Scientist: This nanobody covers a patch of strands and loops, plus a little helix, on the ribosome maturation factor RimM from a Bacteroidales bacterium.

The target sequence is MQSRNPQKQQHPPMNPKLSKYFDKSKLTKLGEIVAFKGTKGDVVLRLDNPNYDINSQEPVLVETDGYLVPFFVQEDSVFYSKNGDISLRFDTIQSNEDAAKVVRKAVYVSEDDLVIDEDADEEGYYNFKYANYDVFDQNDVLLGKIVDIDDIPGNPLIIIHNAFGEEILVPLNGAEVLAENDTIRTIKLAIPDGLLDINR

The starting nanobody is QVQLAESGGGLVQPGGSLRLSCSASGGDFELLNMGWYRQAPGKQRELVASISALDDDITNYADSVKGRFTISRDNVEKRVYLEMNNLKPEDTAVYYCNASDYDDYYWGQGTQVTVSS

Computed backbone of the complex, before any changes:
């Protein structure tokens, strides 16, 4: 049993299986919780490195109020998005109200628990950042959410789903980034006349 | 799931002011990015203003409305507002309240704003 009064006593050691999580020199930042999803407290984890993966058998540490707090992942809750984000639920988070307390918080793992998939997509880095960003043109017209980037050699395409569920393709080579805001996940692109004619 | 209802539209003279309100139900309002969009006849729906979730109050405005319009939100009453000042005829449009999360957009039915002398 862990004492909650740290000024007055030596504490018994944490469970030996968990003690490795409190040595900060042995932790690696896995990513950040960028959103919640659904109604039951699922959260979306965005990895700092596309080659990282979650180890659902071990807890993660979430930075809260200057402390690293362990959370255990419900194994059957882990789902992967096409963009590399991971949807998951912590066993102590059962509502979106509770999930909100960890959104925008950093997630750490023990170096011993870090999973690196060396066979991960070697060319996938660009799709990773702008996943699910809202895209606007230079006239502030909403195009929709980025769902993927089709990395065609010489002609990469941004794949967008608009507010009506239709797919819009934007050639990356023809578009210029005018602005971005990572907190609300928006990007504004200059789209020259005729660039979107490829959708016809 | 999320249901949005706009109010406050109407007819106003150039240079006038209006305040739009949007009530939200059926979701966790404080976790949604909120915004106002507008659509004039024959035009595409365009962003007017947006405001971030989680009380960060990060706002974004279309260039055409900067300095004239102000977006705000009240997480207790679950409302988002658009204060529109110095209105111009080109502001005439149907104004839509918007909420968005990681996957989806949610829209109200819209409220007409007409700026005419």
């Amino acid at each position: 049993m862990q004492s909650r009064n740290p000024q007055k006593q030596q504490h018994p050691p944490m469970n030996p299986k968990l003690s490795k999580y409190f040595d900060k020199s042995k932790l690696t930042k896995l990513g950040e919780i960028v959103a919640f999803k659904g109604t039951k407290g699922d959260v979306v984890l965005r990895l700092d490195n596309p080659n990282y993966d979650i180890n659902s058998q071990e807890p993660v540490l979430v930075e809260t109020d200057g402390y690293l707090v362990p959370f255990f992942v419900q194994e059957d809750s882990v789902f992967y998005s096409k963009n590399g984000d991971i949807s998951l639920r912590f066993d102590t988070i059962q509502s979106n109200e509770d999930a909100a307390k960890v959104v925008r918080k950093a997630v750490y793992v023990s170096e011993d628990d870090l999973v690196i998939d060396e066979d991960a997509d070697e060319e996938g880095y660009y799709n990773f950042k702008y996943a699910n960003y809202d895209v606007f043109d230079q006239n502030d017209v909403l195009l929709g959410k980025i769902v993927d980037i089709d990395d065609i050699p010489g002609n990469p395409l941004i794949i967008i789903h608009n507010a009506f569920g239709e797919e819009i393709l934007v050639p990356l080579n023809g578009a210029e980034v005018l602005a971005e805001n990572d907190t609300i996940r928006t990007i504004k692109l200059a789209i020259p006349d005729g660039l979107l004619d490829i959708n016809r | 799931q999320v249901q949005l209802a706009e109010s406050g539209g109407g007819l106003v003279q150039p240079g006038g002011s209006l305040r739009l309100s949007c009530s939200a139900s059926g979701g966790d309002f404080e976790l949604l990015n909120m915004g106002w969009y507008r659509q004039a006849p024959g035009k595409q729906r365009e962003l007017v203003a947006s405001i971030s979730a989680l009380d960060d109050d990060i706002t974004n405005y279309a260039d055409s409305v900067k300095g004239r319009f102000t977006i705000s939100r009240d997480n207790v009453e679950k409302r988002v507002y658009l204060e529109m000042n110095n209105l111009k005829p080109e502001d005439t449009a149907v104004y839509y309240c918007n909420a968005s999360d990681y996957d989806d957009y949610y829209w109200g039915q819209g409220t007409q704003v007409t700026v005419s002398s």

Numbering runs sequentially along each chain, without an antibody scheme. What holds them together?

Colleague: The structures and binding effects here are all computed, not measured. The binder's framework lies against target F136, V141 and L142, while its CDR loops reach the surrounding surface. Each mutant is compared with the current lead, initially the starting nanobody.

Scientist: Take binder replacements L31F, D56G and Y102W. L31 packs against target F36, N96 and A100, and D56 pairs with target R104. Y102 contacts target A35 and V44 and hydrogen-bonds to N83, D85 and N132. Is complex formation favoured or disfavoured?

Colleague: Disfavoured, in the prediction, with no reliable pose. Losing a salt bridge or the tyrosine hydroxyl could matter, but the effects can't be separated.

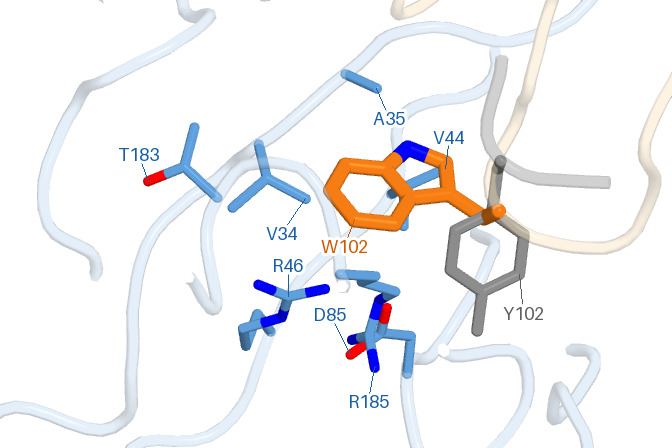
Y102W near target V44, R46 and D85, with the old side chain gray, the new one orange and target residues blue. Throughout, dashed lines are the polar contacts of just the one model drawn; the text goes by what most predictions agree on, which may be fewer bonds.

Scientist: In CDR2, L54 rests on target V103, while S100 in CDR3 grazes target D134 and K145. What's the effect of L54W with S100F on binding?

Colleague: Strongly negative, as modelled. The mutant has no dependable placement, so crowding by the two large rings is only a guess.

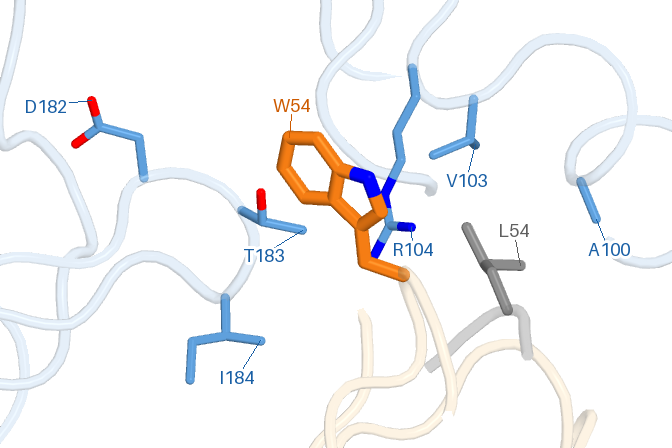
L54W overlaid on the earlier pose, near target A100, V103 and R104.

Scientist: Next come D101E, D104Y and Y105K. D101 makes a backbone hydrogen bond with target K145, which D104 brushes. Y105 packs on target L142 and both packs against and hydrogen-bonds to D134, G144 and K145. Would the complex be more or less stable?

Colleague: Much less stable, by prediction, and its geometry is uncertain. Lysine may be unwelcome between greasy L142 and positive K145, though any of the replacements could contribute.

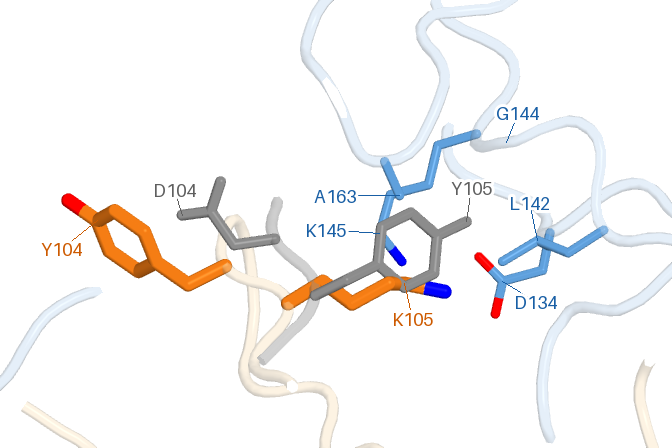
Y105K and D104Y overlaid on the earlier pose, near target D134, L142 and K145.

Scientist: Do D28S, S100Y and Y105L favour formation? D28 hydrogen-bonds to target N96, S100 skims target D134 and K145, and Y105 covers the target's L142 patch.

Colleague: They are predicted to disfavour it. No trustworthy pose emerges to explain why. Both this and the earlier mutant with a ring at binder position 100 lose, but each carries other replacements.

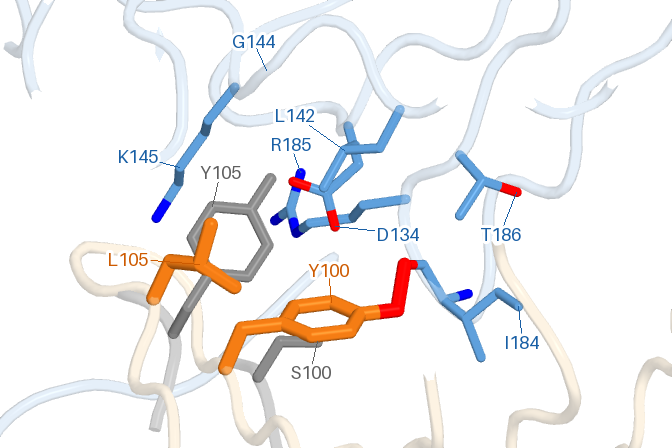
Y105L and S100Y near target D134, L142 and K145.

Scientist: What effect do Y102P and D104T have? They replace the tyrosine bonded to target N83, D85 and N132, and the aspartate beside target K145.

Colleague: A negative one, computationally, with the binding arrangement unresolved. Proline lacks tyrosine's reach and constrains the backbone, which plausibly hurts, although threonine's share is unknown.

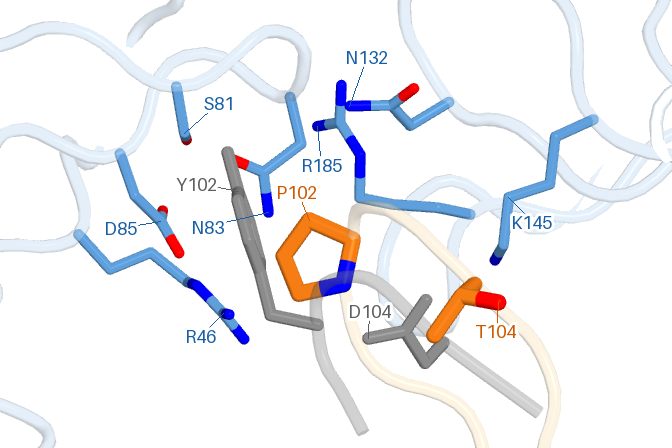
Y102P and D104T near target N83, D85, N132 and K145.

Scientist: With D56W and Y105D, replacing the partner of target R104 and the ring on target L142, would the complex be more or less stable?

Colleague: It is expected to be far less stable, and no convincing pose forms. Removing one charge pair while potentially putting an acid beside target D134 could explain that.

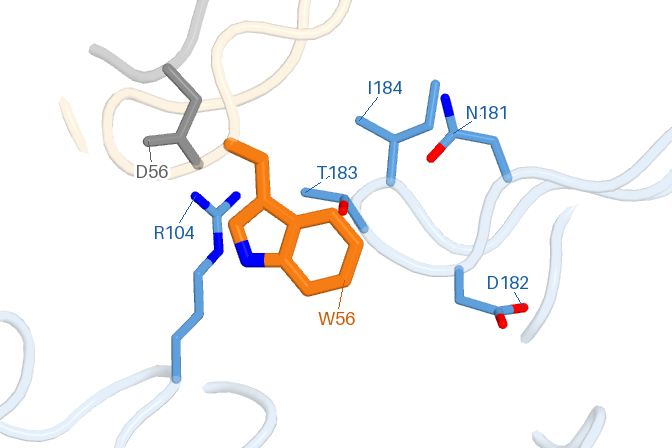
D56W overlaid on the earlier pose, near target R104, T183 and I184.

Scientist: Consider Y102W with Y105F. Those tyrosines hydrogen-bond around target D85 and D134, respectively. Is formation favoured?

Colleague: The prediction says disfavoured, again without a credible pose. Both positions stay aromatic, so rings alone apparently aren't enough. Which replacement matters remains open.

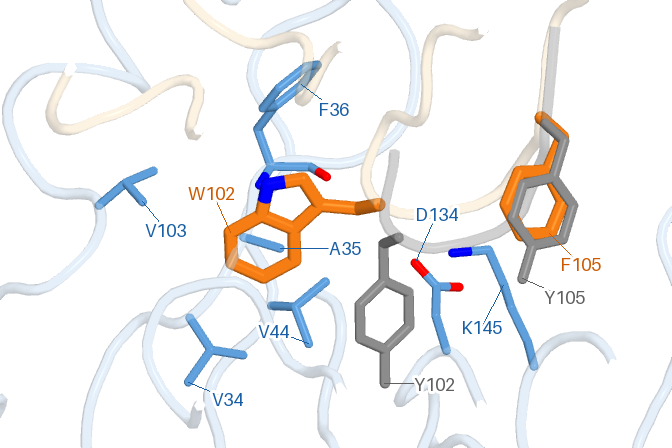
Y102W and Y105F overlaid on the earlier pose, near target A35, V44, D134 and K145.

Scientist: Now S50M, D103Y and D104E. S50 hardly reaches target I184, D103 forms a salt bridge with target K37, and D104 grazes target K145. The effect on binding?

Colleague: Positive, as predicted, so this becomes the current lead. M50 packs against target F136, I184 and T186. Y103 lightly touches target A35, V44, N132 and K145, and E104 still only brushes K145. Both salt bridges, to target K37 and R104, disappear, as does D28's bond to N96. Added hydrophobic packing may outweigh those losses, but no single replacement can take the credit.

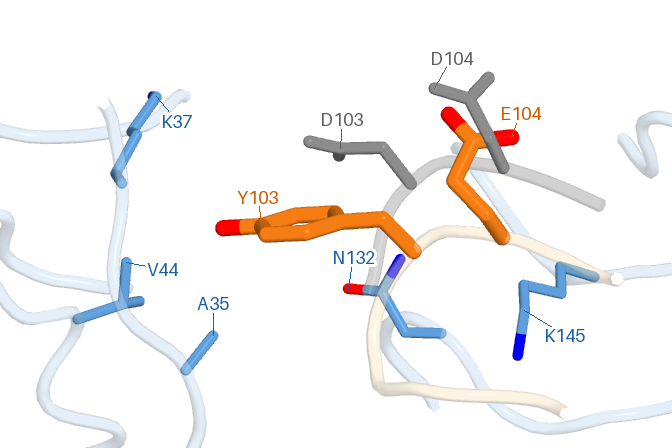
D103Y and D104E near target A35, K37, V44 and K145.

Scientist: Given Y103's light contacts around target A35 and V44, would Y103S alone make the complex more or less stable?

Colleague: Less stable, according to the modelling. Serine retains only a glancing contact with target K145. That suggests the larger side chain helps even when loosely seated, perhaps by covering the nonpolar surface there.

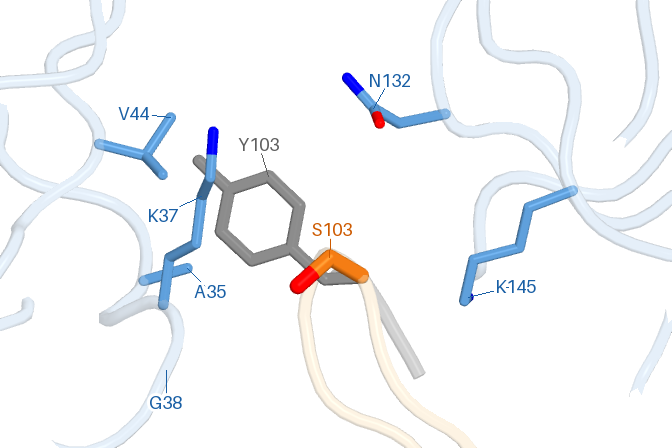
Y103S near target A35, V44, N132 and K145.

Scientist: In CDR1, L32 has no lasting target contact, while N33 packs on target I184 and hydrogen-bonds to its backbone. Do L32W and N33D favour formation?

Colleague: They are predicted to favour it, and both carry forward. D33 forms a salt bridge with target R104, while W32 makes no consistent contact. Packing on target I184 shifts from binder M50 and I58 to N60. The charge pair is the likeliest explanation, though tryptophan could help indirectly.

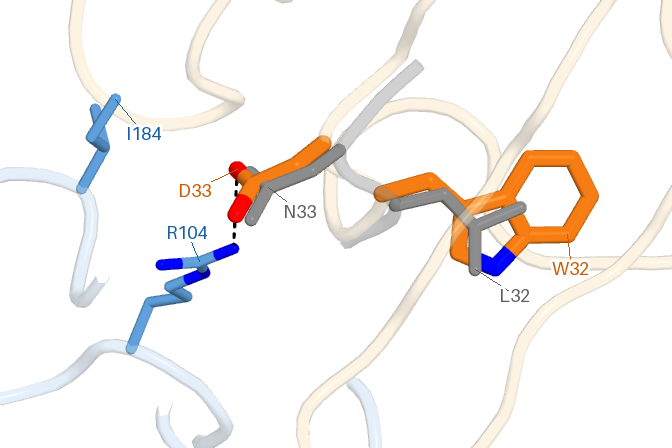
N33D and L32W near target R104 and I184.

Scientist: In this lead, L54 packs on target R104, Y103 rests against target A35, K37 and V44, and E104 skims target K145. What do L54G, Y103S and E104D do to binding?

Colleague: Their computed effect is negative. All three new residues make only marginal contacts. L31 also loses its backbone hydrogen bond with target R104, and Y102 its packing on D85. Since Y103S already loses alone, it is a reasonable suspect.

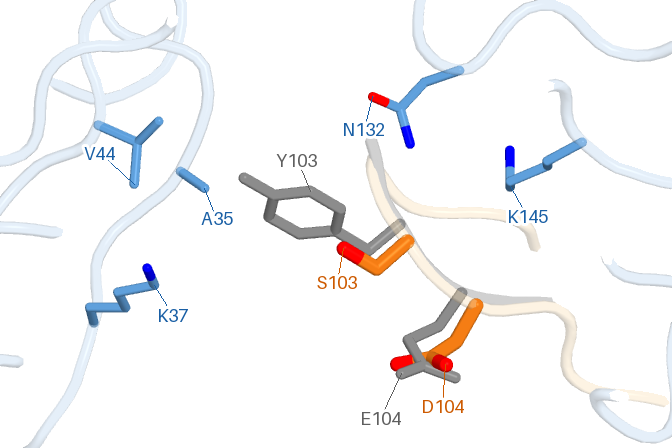
Y103S and E104D near target A35, K37, V44 and K145.

Scientist: Y103D and E104D restore the starting residues, replacing the ring by target A35, K37 and V44 and the glutamate by K145. More stable or less?

Colleague: Less stable, in the model. D103 merely grazes target K37 and K145 without recovering its salt bridge, and D104 loses steady contact. D33's pairing with target R104 goes too. This site seems to prefer tyrosine's coverage to a short acid.

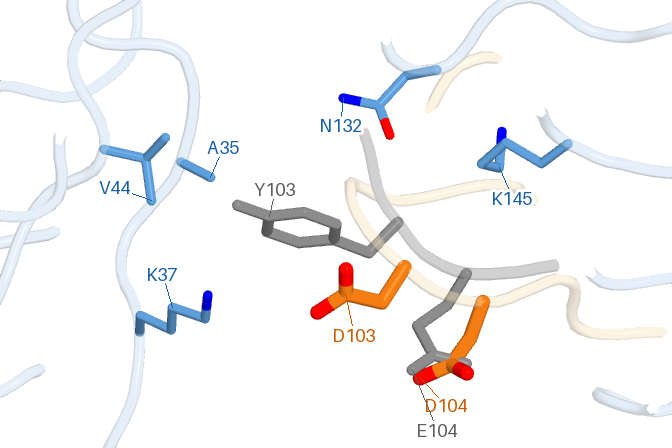
Y103D and E104D near target A35, K37 and K145.

Scientist: Y102 now packs on target V34, D85 and N132 and hydrogen-bonds to the last two. Is formation favoured by Y102M alone?

Colleague: Disfavoured, by prediction. Methionine packs only on target V44, those hydrogen bonds vanish, and D33 loses its salt bridge. This partly polar site probably wants a ring and a hydroxyl together, consistent with the losing tryptophan and proline mutants.

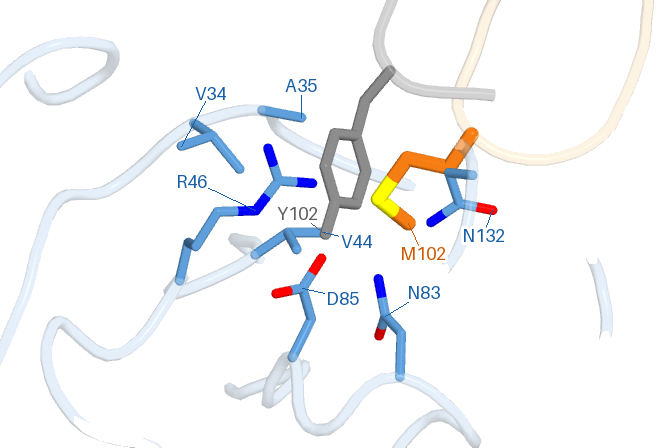
Y102M near target V34, V44, D85 and N132.

Scientist: Back in CDR2, L54 leans on target R104 and D55 has no regular target partner. What's the effect of L54P with D55S?

Colleague: Positive, as modelled, making this the current lead. P54 has no steady contact and S55 just brushes target R104. However, binder A53 now packs on that arginine, D56 regains its salt bridge to it, and M50 returns to target I184 as N60 leaves. The pair may reshape the loop so that its neighbours fit better.

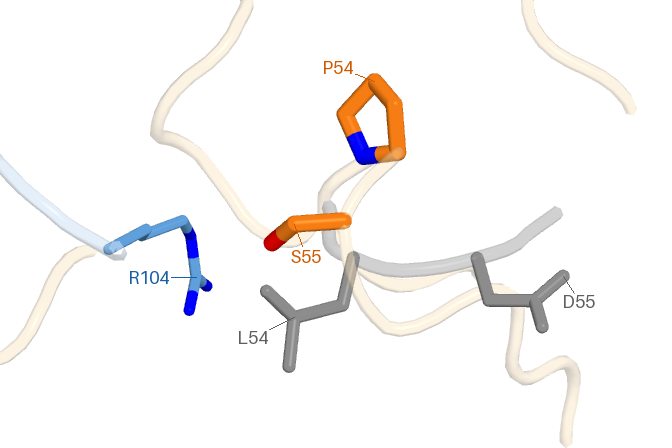
L54P and D55S near target R104.

Scientist: Y105 packs on target D134, L142, G144, K145 and A163, hydrogen-bonding to D134 and the backbone of G144 and K145. Would Y105M leave the complex more or less stable?

Colleague: More stable, the prediction says, so it joins the current lead. Methionine packs on target D134 and L142 but makes none of those hydrogen bonds, so the contacts don't explain the gain. Its flexibility might ease the fit. The earlier leucine and phenylalanine came with other replacements, so they don't settle whether any hydrophobic residue would do.

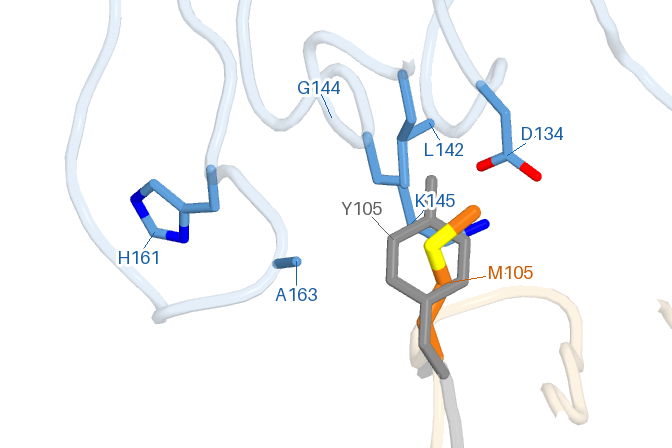
Y105M near target D134, L142, G144 and K145.

Scientist: L31 packs on target V103 and makes a backbone hydrogen bond with target R104, which S55 lightly touches. Do L31E and S55F favour formation?

Colleague: They are predicted to disfavour it strongly. E31 still meets target V103 but lacks the backbone bond, and F55 finds no stable contact. Farther away, Y102 loses its hold on target R46 and its packing on D85. A charge against valine may be costly, or phenylalanine may disturb CDR2.

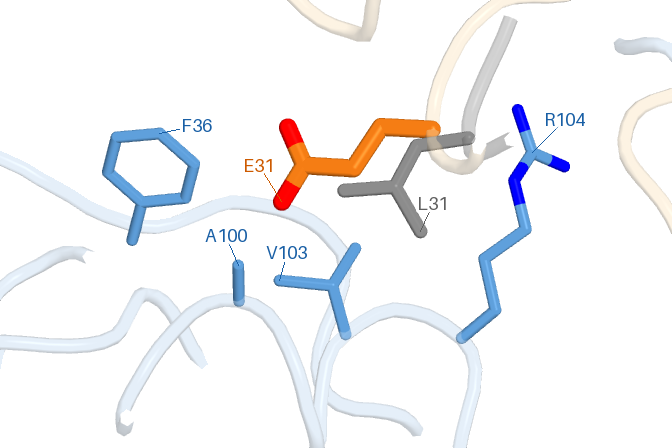
L31E near target F36, A100, V103 and R104.

Scientist: Which design comes out best overall?

Colleague: The one carrying L32W, N33D, S50M, L54P, D55S, D103Y, D104E and Y105M. It is predicted to bind far better than the start, with a confidently modelled interface.

Its sequence is QVQLAESGGGLVQPGGSLRLSCSASGGDFELWDMGWYRQAPGKQRELVAMISAPSDDITNYADSVKGRFTISRDNVEKRVYLEMNNLKPEDTAVYYCNASDYYEMYWGQGTQVTVSS

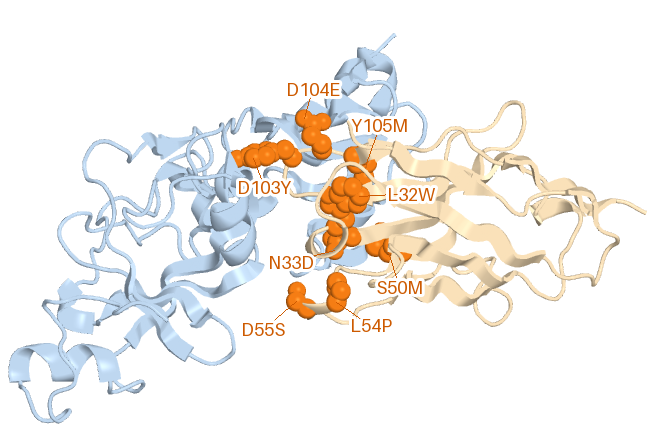
The whole final complex, with the target pale blue, the binder pale orange and side chains differing from the start as orange spheres.

Scientist: So what does this target want from a binder?

Colleague: The predictions favour tyrosine at binder position 102, packing by target V34 and A35 and hydrogen-bonding to R46, D85 and N132, with another tyrosine at 103 covering A35 and N132. They favour acids at binder positions 33 and 56 around target R104, plausibly helped by proline and serine at 54 and 55.

The best design also puts hydrophobic side chains on the target's nonpolar spots: L31 on V103, M50 and I58 on I184, and M105 on L142. Its framework residues Y37, L47 and W107 cover target F136 and L142, while R45 and L47 pair backbones with target L142 and D140.

The predictions argue against methionine at binder position 102 and against shrinking 103. Less certainly, because those replacements come in combinations, they discourage charges at 31 or 105, rings at 54, 55 or 100, and removing the acid at 56.